Substitutions in a nanobody against protocadherin-15

The starting design was a nanobody directed at a cadherin domain of human protocadherin-15. All structures and outcomes here were computed rather than measured, and real binding may differ.

Target sequence: RPLTYQAAIPELRTPEELNPIIVTPPIQAIDQDRNIQPPSDRPGILYSILVGTPEDYPRFFHMHPRTAELSLLEPVNRDFHQKFDLVIKAEQDNGHPLPAFAGLHIEILDENNQSPYF

Starting nanobody: QVQLQESGGGLVQPGGSLRLSCAASGFTISDAVTSWVRQAPGEGREWVSTIFVPIGATYYADSVEGRFTIARDNVKNTLYLLMDSLKSDDTAVYYCARQSDDGEFMFYGYWGQGTQVTVSS

A model of the two together, with the target as the first chain:
Amino acid sequence: RPLTYQAAIPELRTPEELNPIIVTPPIQAIDQDRNIQPPSDRPGILYSILVGTPEDYPRFFHMHPRTAELSLLEPVNRDFHQKFDLVIKAEQDNGHPLPAFAGLHIEILDENNQSPYF
Amino acid sequence: QVQLQESGGGLVQPGGSLRLSCAASGFTISDAVTSWVRQAPGEGREWVSTIFVPIGATYYADSVEGRFTIARDNVKNTLYLLMDSLKSDDTAVYYCARQSDDGEFMFYGYWGQGTQVTVSS
């Protein structure tokens, strides 16, 4: 099965309160088909959110193209959005034609279910 | 053991149609991100199309959009590439490929041996 990343954030919080969103495990695409190269010679990886459900996900989430850091753009109200299922695309910035894909599940927690530490 | 075996290539005229098959074994085709990739003589590999799981969304390179269709048959555990309106630029060895699933977000780790498609008048 393809890897599915997990995040959970409480509803009704501002971007200033939550960002960056903690994703488990940390988002990283790996090129196991390439020879190991010195760090200065490694191609960069560009990340993006390709598609998702519900379709208004771009209103709420942004992914940094170089770091894959996930950011909240505005508060989410759990009455309307209980979860998001996104497809992440990675591609190398050296002209390599082969993208990679992974899933990202974002659960929206009830506000009285405050950020428990696990 | 994960294995992928392509078939259905051949010689066709421009404007013709061809269906490629990729028989999968060692995994369930509907559980994996699978793609078609092609390589023309003397060139690098070019991504053609991907079908994503679980929702089965399909994606295409600009050069084939509207002419090619990726599909799968879960009963036969087989990936297809339906190619219409073929052009000489489509001449290549076509590979099916599977993204690795050993718990990491990885570029393709499993490849078939390829099937030749030749578009020539």

Numbering runs sequentially along each chain and follows no antibody scheme. In the nanobody's CDR3, Phe105 lay among target residues including Tyr5, Ala29, Ala90 and Ala100, while Phe107 reached toward target Asp31, Glu91 and Gln92. Both formed backbone hydrogen bonds with target Ile30. In CDR2, Phe52 rested on target Val87, Phe101 and Ala102, and Tyr59 on target Leu50 and Val51. Framework residues covered target Leu98 and Pro99.

Each variant was made from the template, meaning the best design up to that point. All substitutions were in the nanobody.

1. p.Ile55Phe was predicted to be harmless, and the template stayed as it was. Neither side chain at this CDR2 position held a steady contact with the target, so the ring apparently had nothing to lean on in this pose.

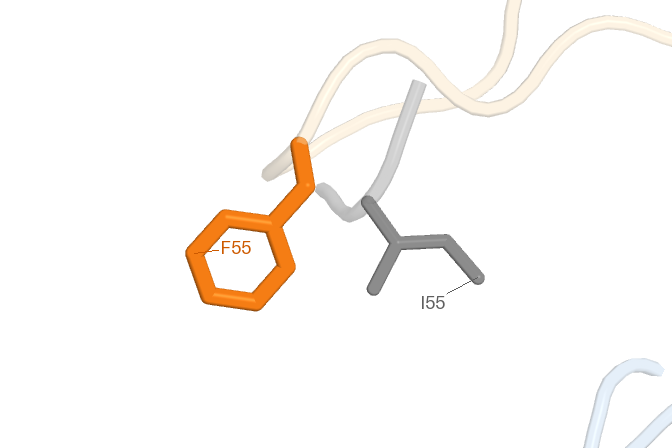
The site of p.Ile55Phe, with the old side chain gray and the new one orange; target residues, blue in close-ups, are here too distant to be drawn. Only one of the repeated predictions is pictured each time, with dashes for its possible hydrogen bonds; only those that persist from model to model count as bonds in the text.

2. p.Phe105Ser + p.Phe107Trp came out behind in the prediction. Both phenylalanines had made broad contact with the target, and the variant could not be placed reliably. Lost nonpolar packing at 105 or crowding at 107 could have been responsible.

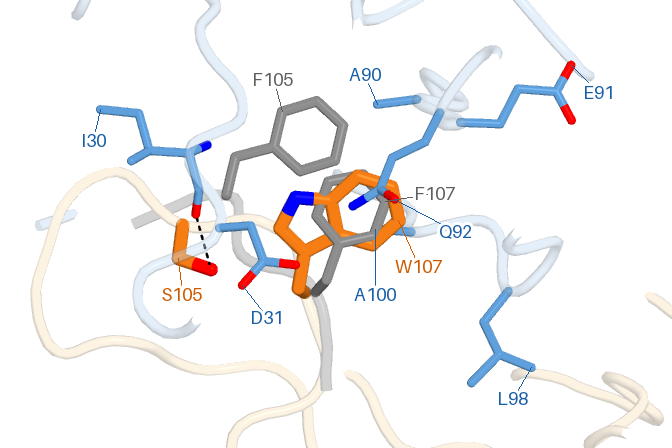
p.Phe105Ser + p.Phe107Trp beside target Ile30, Asp31, Ala90, Glu91 and Gln92.

3. p.Gly103Phe + p.Phe107Arg made no clear difference to the prediction and was not kept. Arg107 held none of the old ring's contacts. However, where the nanobody's glycine had only grazed target Leu3, Phe103 settled against that residue and target Tyr5, Ala90 and Ala100 to Ala102. Nanobody Met106 also gained target Ala29, Glu91 and Ala100, so new packing may have offset the loss.

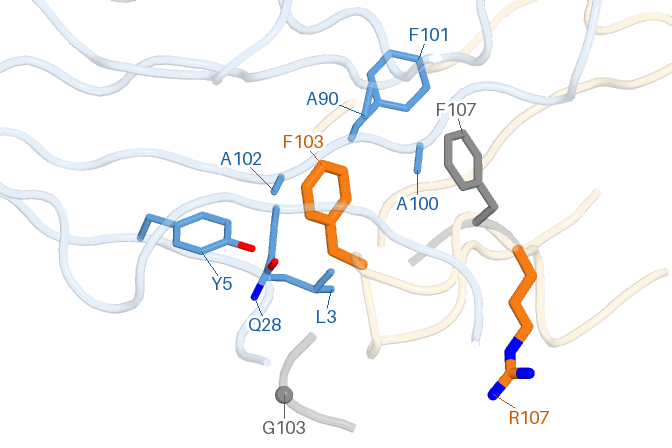
p.Gly103Phe + p.Phe107Arg with target Leu3, Tyr5, Ala90 and Ala100 to Ala102.

4. p.Val33Thr + p.Glu104His + p.Tyr108Trp was predicted to be harmful. In the template, Val33 had touched target Pro2 and Phe101, Glu104 had met target Ile30, and Tyr108 had lain on target Leu98 while hydrogen bonding to the backbone of target Pro99. No dependable pose emerged to show which change mattered.

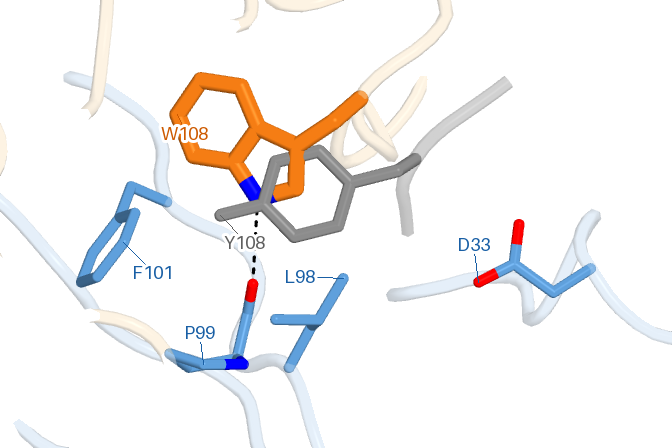
p.Tyr108Trp near target Asp33, Leu98, Pro99 and Phe101.

5. p.Phe52Asp + p.Phe105Leu was predicted to destabilize the complex. Asp52 only brushed target Val87, giving up the ring's packing on target Phe101 and Ala102. Leu105 kept part of its site but no longer reached target Ile27, Tyr47, Ile88 or Ala90. A carboxylate suits a nonpolar patch poorly, although either substitution could have contributed.

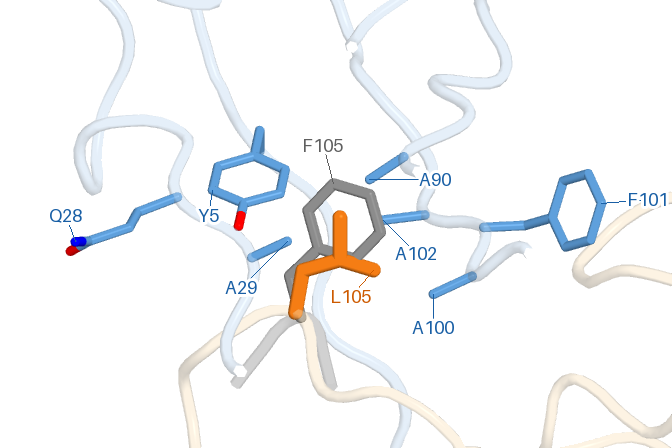
p.Phe105Leu among target Tyr5, Gln28, Ala29, Ala90 and Ala100 to Ala102.

6. With p.Gln99Phe + p.Met106Val, the design fell behind in the prediction, and its pose was uncertain. Gln99 had hydrogen bonded to the backbone of target Phe101, which a phenylalanine side chain cannot do. Met106 had rested on target Ile30 and Gln32, where valine's shorter reach may also have been a drawback.

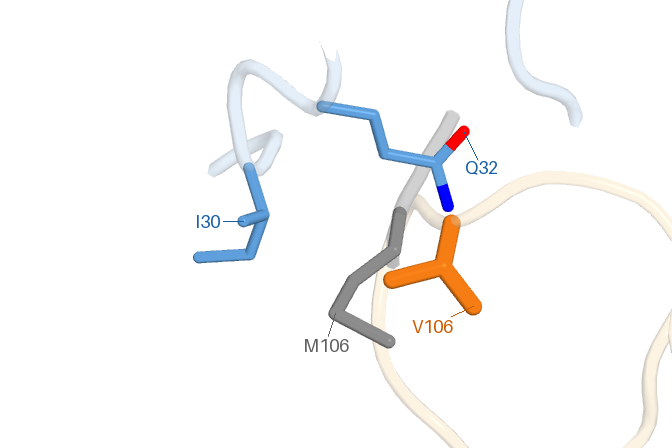
p.Met106Val beside target Ile30 and Gln32.

7. p.Tyr59Phe came out ahead in the prediction and became the template. The ring kept target Leu50 and Val51 and added target Val87 and Phe101. Since only a hydroxyl was removed, the likely explanation is that a wholly nonpolar ring fitted more closely into this hydrophobic patch.

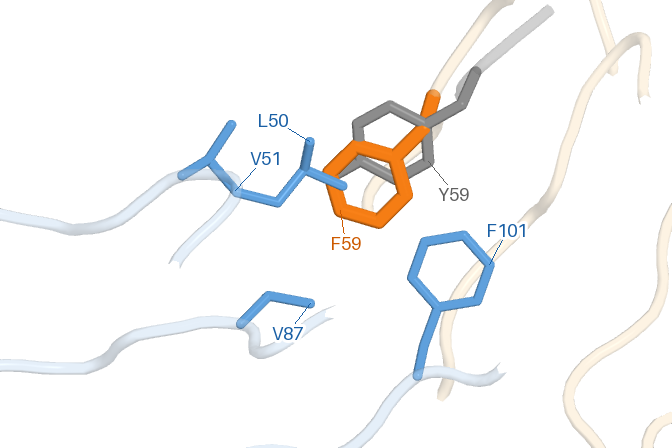
p.Tyr59Phe against target Leu50, Val51, Val87 and Phe101.

8. p.Val33Tyr + p.Gly103Leu was predicted to be harmful. Position 33 exchanged target Pro2 for target Phe101 and Ala102, and Leu103 reached target Tyr5 where glycine had skimmed target Arg1 and Leu3. Meanwhile nanobody Phe52 lost target Ala102, and Phe105 lost target Gln28 and Ile88. The added bulk seems to have competed with existing packing.

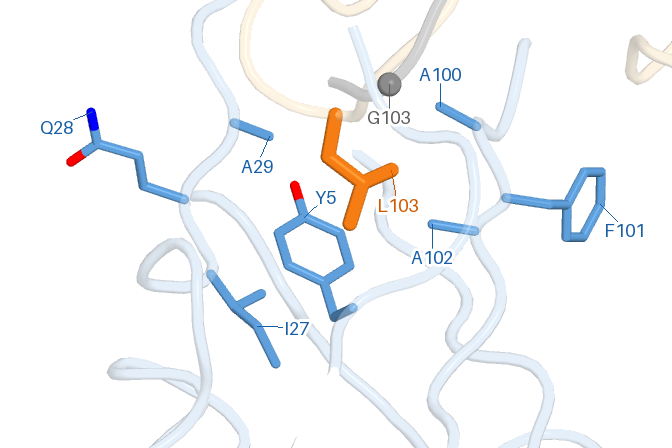
p.Gly103Leu near target Tyr5, Ile27, Gln28 and Ala29, with the old binder laid onto the new pose.

9. p.Phe107Glu was predicted to be harmless, though it was not carried forward. The ring's broad packing and the backbone bond to target Ile30 gave way to contact with target Gln32 alone. Nanobody Met106 moved onto target Ala29 and Ala90, and Phe52 gained target Gly103. As in variant 3, methionine apparently filled some of the vacated space.

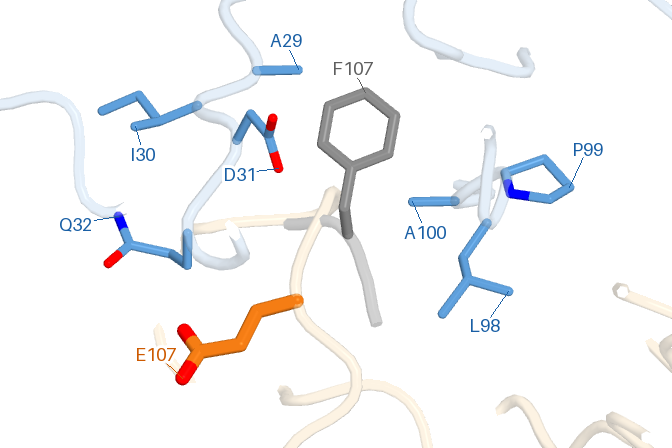
p.Phe107Glu with target Ala29 to Gln32 and Leu98 to Ala100.

10. p.Ser100His + p.Phe105Glu + p.Phe107Leu came out behind in the prediction. Position 100 had no lasting contact before or after. The pose shifted, and Glu105 and Leu107 touched only target Ile30, without the former backbone bonds. Nanobody Met106 moved onto target Ala29, Ala100 and Ala102, but perhaps could not stand in for both rings.

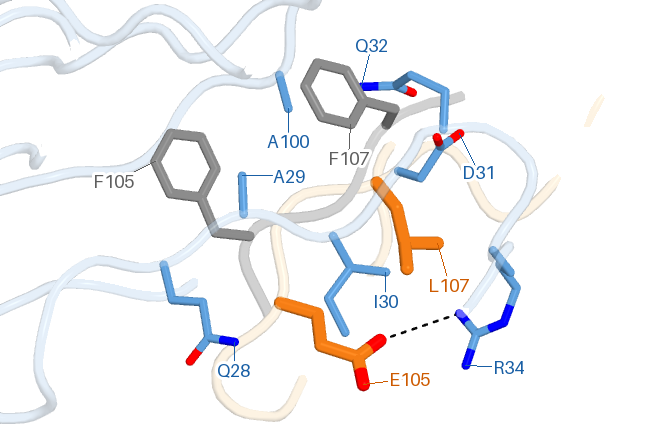
p.Phe105Glu + p.Phe107Leu along target Gln28 to Gln32, Arg34 and Ala100.

11. p.Ser35Trp + p.Phe105Val was predicted to destabilize the complex severely. Trp35 replaced a serine with no steady contact, yet scarcely reached target Pro99. Val105 kept the backbone bond but packed only against target Tyr5, Ala29 and Ala100. Nanobody Phe59 also lost target Phe101, and Tyr108 traded target Leu98 for Gln32. An underfilled site and an intrusive tryptophan were both plausible causes.

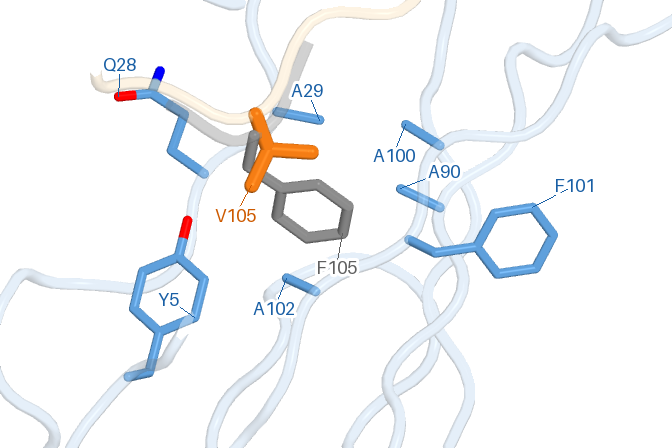
p.Phe105Val among target Tyr5, Ala29, Ala90 and Ala100 to Ala102.

12. p.Pro54Ser + p.Ile55Phe + p.Phe107Asp was predicted to be helpful, and all three entered the template. In a shifted pose, two previously unengaged positions met the target: Ser54 lightly touched target Pro2, and Phe55 lay across target Asp85, Leu86, Val87 and Gly103. Asp107 contacted only target Gln32, while nanobody Met106 gained target Ala90. Phe105 lost its backbone bond and was left against target Gln32. Because Phe55 alone had changed little in variant 1, its new packing probably depended on the other changes, perhaps a loop loosened by losing proline.

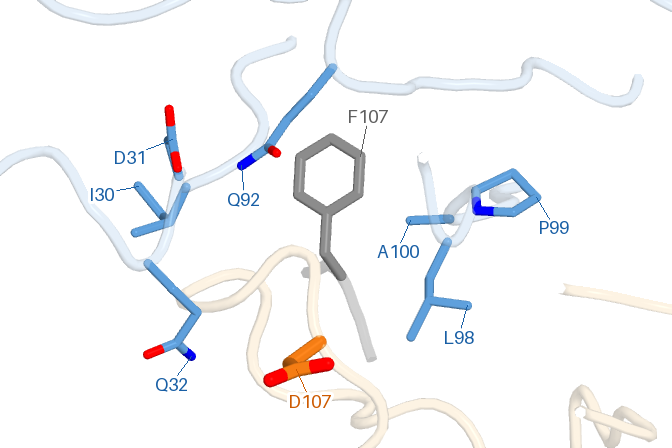
p.Phe107Asp near target Ile30, Asp31, Gln32 and Gln92.

13. p.Val33Ile + p.Glu104Ile + p.Met106Gly came out level in the prediction and was set aside. Ile33 kept valine's contacts, and Ile104 pressed on target Ile30, which glutamate had only grazed. Gly106 gave up methionine's packing on target Ala29, Ala90, Glu91 and Ala100, along with its backbone bond to target Ile30. Nanobody Phe105 regained such a bond and contact with target Ala29, possibly compensating.

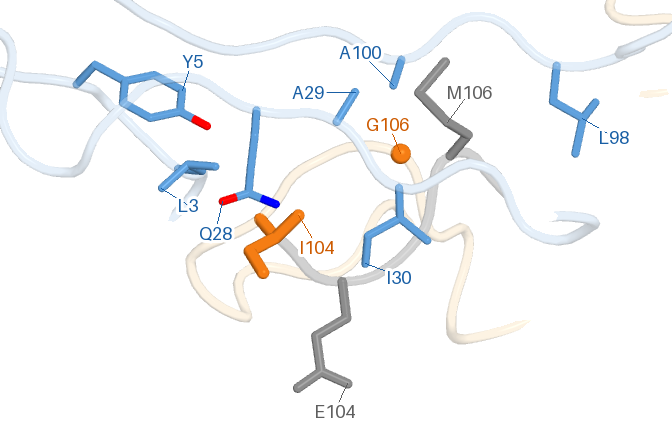
p.Glu104Ile + p.Met106Gly with target Tyr5, Ala29, Ile30 and Ala100.

14. For p.Phe55Leu + p.Glu104Ile + p.Phe105Leu, the predicted effect was harmful. Ile104 again met target Ile30, and Leu105 left target Gln32 for target Leu3, Ala29, Ala90 and Ala100. But Leu55 retained only target Val87, which nanobody Phe52 no longer reached, and Val33 lost target Phe101. Thinner CDR2 packing may have outweighed the new CDR3 contacts.

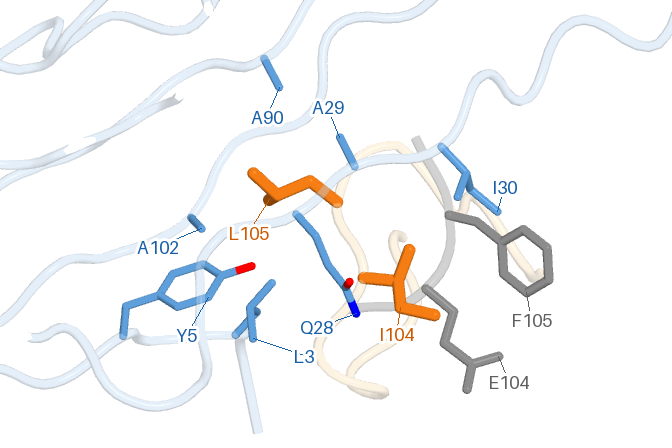
p.Glu104Ile + p.Phe105Leu near target Leu3, Ala29, Ile30 and Ala90, with the old binder overlaid on the new pose.

15. p.Gln99Val + p.Asp101Arg + p.Phe105Tyr came out far behind in the prediction. The pose moved, with Arg101 reaching target Leu3 to Tyr5 and Pro25 where aspartate had merely brushed target Arg1. Tyr105 exchanged target Gln32 for Gln28 and Ile30. Val99 lost glutamine's hydrogen bond to target Phe101 and most of its packing. Together with variant 6, this suggested that Gln99 was an anchor, although neither variant isolated it.

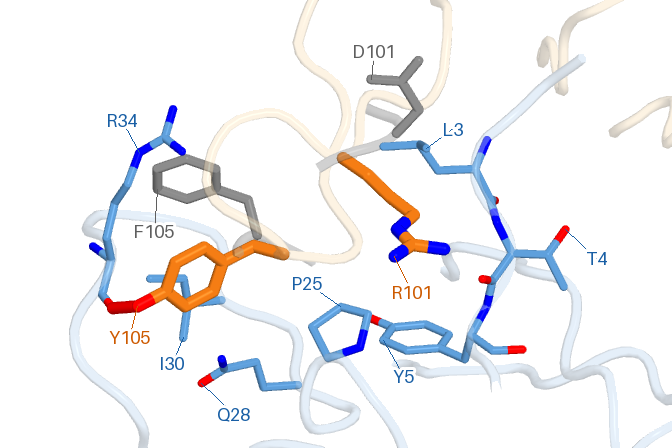
p.Asp101Arg + p.Phe105Tyr near target Leu3 to Tyr5, Pro25, Gln28 and Ile30, with the old binder overlaid on the new pose.

16. p.Phe59Tyr + p.Asp107Tyr was predicted to be very harmful. Tyr107 added target Ile30 to the existing contact with target Gln32, but the pose shifted. Nanobody Tyr59 and Val33 both lost target Phe101, and Phe55 lost target Val87. Variant 7 pointed to the restored hydroxyl as one cause, though the ring at 107 may have added to the cost.

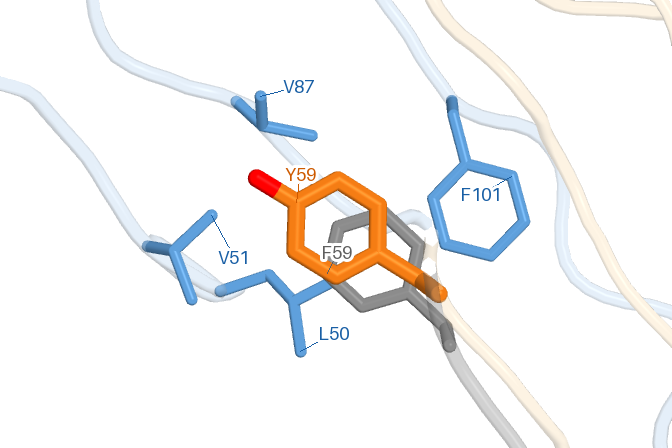
p.Phe59Tyr against target Leu50, Val51, Val87 and Phe101.

17. p.Ser30Asp + p.Glu104Ile was predicted to stabilize the complex and became the template. Nanobody position 30 made no steady contact in either form. Whereas Glu104 had hardly touched target Ile30, Ile104 formed a backbone bond with it and nestled against target Tyr5, Ala29 and Ala102. Nanobody Phe105 gained target Ile30, and Met106 gained target Asp31. This nonpolar fit plausibly helped, but Ile104 had not found it in variants 13 and 14, and a contribution from Asp30 could not be excluded.

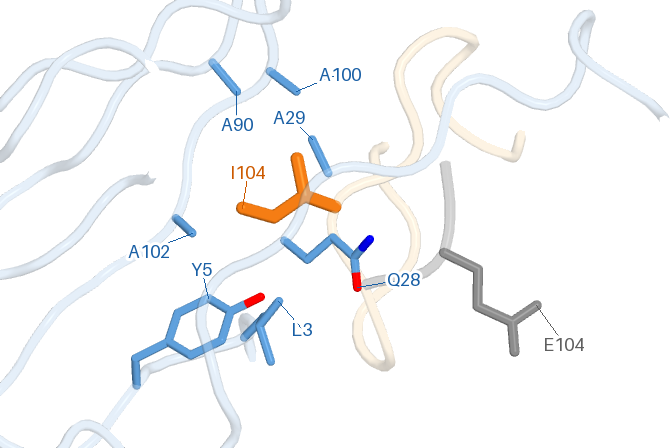
p.Glu104Ile among target Tyr5, Ala29, Ala90 and Ala102, with the old binder laid onto the new pose.

Variant 17 was the best design overall, far ahead of the start in the prediction and with a confidently modelled interface. It carried p.Ser30Asp + p.Pro54Ser + p.Ile55Phe + p.Tyr59Phe + p.Glu104Ile + p.Phe107Asp.

Final nanobody: QVQLQESGGGLVQPGGSLRLSCAASGFTIDDAVTSWVRQAPGEGREWVSTIFVSFGATFYADSVEGRFTIARDNVKNTLYLLMDSLKSDDTAVYYCARQSDDGIFMDYGYWGQGTQVTVSS

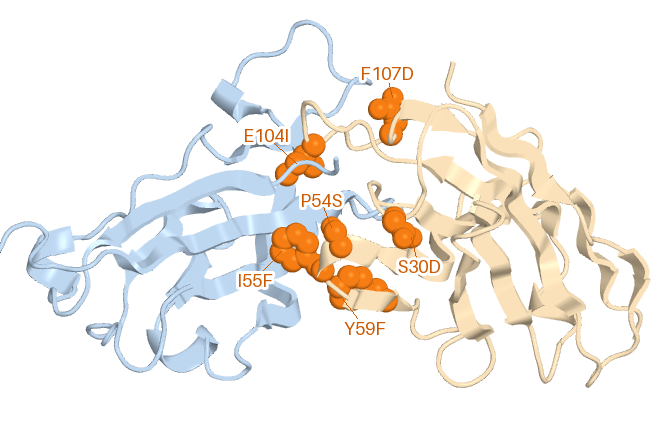
The whole final complex, with the target pale blue, the nanobody pale orange and the side chains that differ from the start as orange spheres.

The predictions favored nonpolar cover over two areas of this target. The first, around target Val87 and Phe101, suited phenylalanines at nanobody positions 52, 55 and 59, with the cleanest evidence for Phe59 over tyrosine. The second, formed by target Tyr5, Ala29, Ala90, Ala100 and Ala102, took hydrophobic CDR3 side chains: initially Phe105 and Phe107, finally Ile104 and Met106. With Met106 lying there, position 107 tolerated a charge, although Asp107 ended near the like charge of target Asp33.

The favored designs also kept hydrogen bonds to the target's backbone, from the CDR3 main chain to target Ile30, from Gln99 to target Phe101 and from Tyr108 to target Pro99. Framework Val37, Arg45, Trp47 and Trp111 covered target Leu98 and Pro99 but were never varied. Judging from combined substitutions, the predictions disfavored replacing Gln99 or Phe105, putting a charge at 52, shrinking Phe55, and introducing large rings at nanobody positions 33 or 35. New contacts tended to pay off only when the packing around target Val87 and Phe101 was preserved.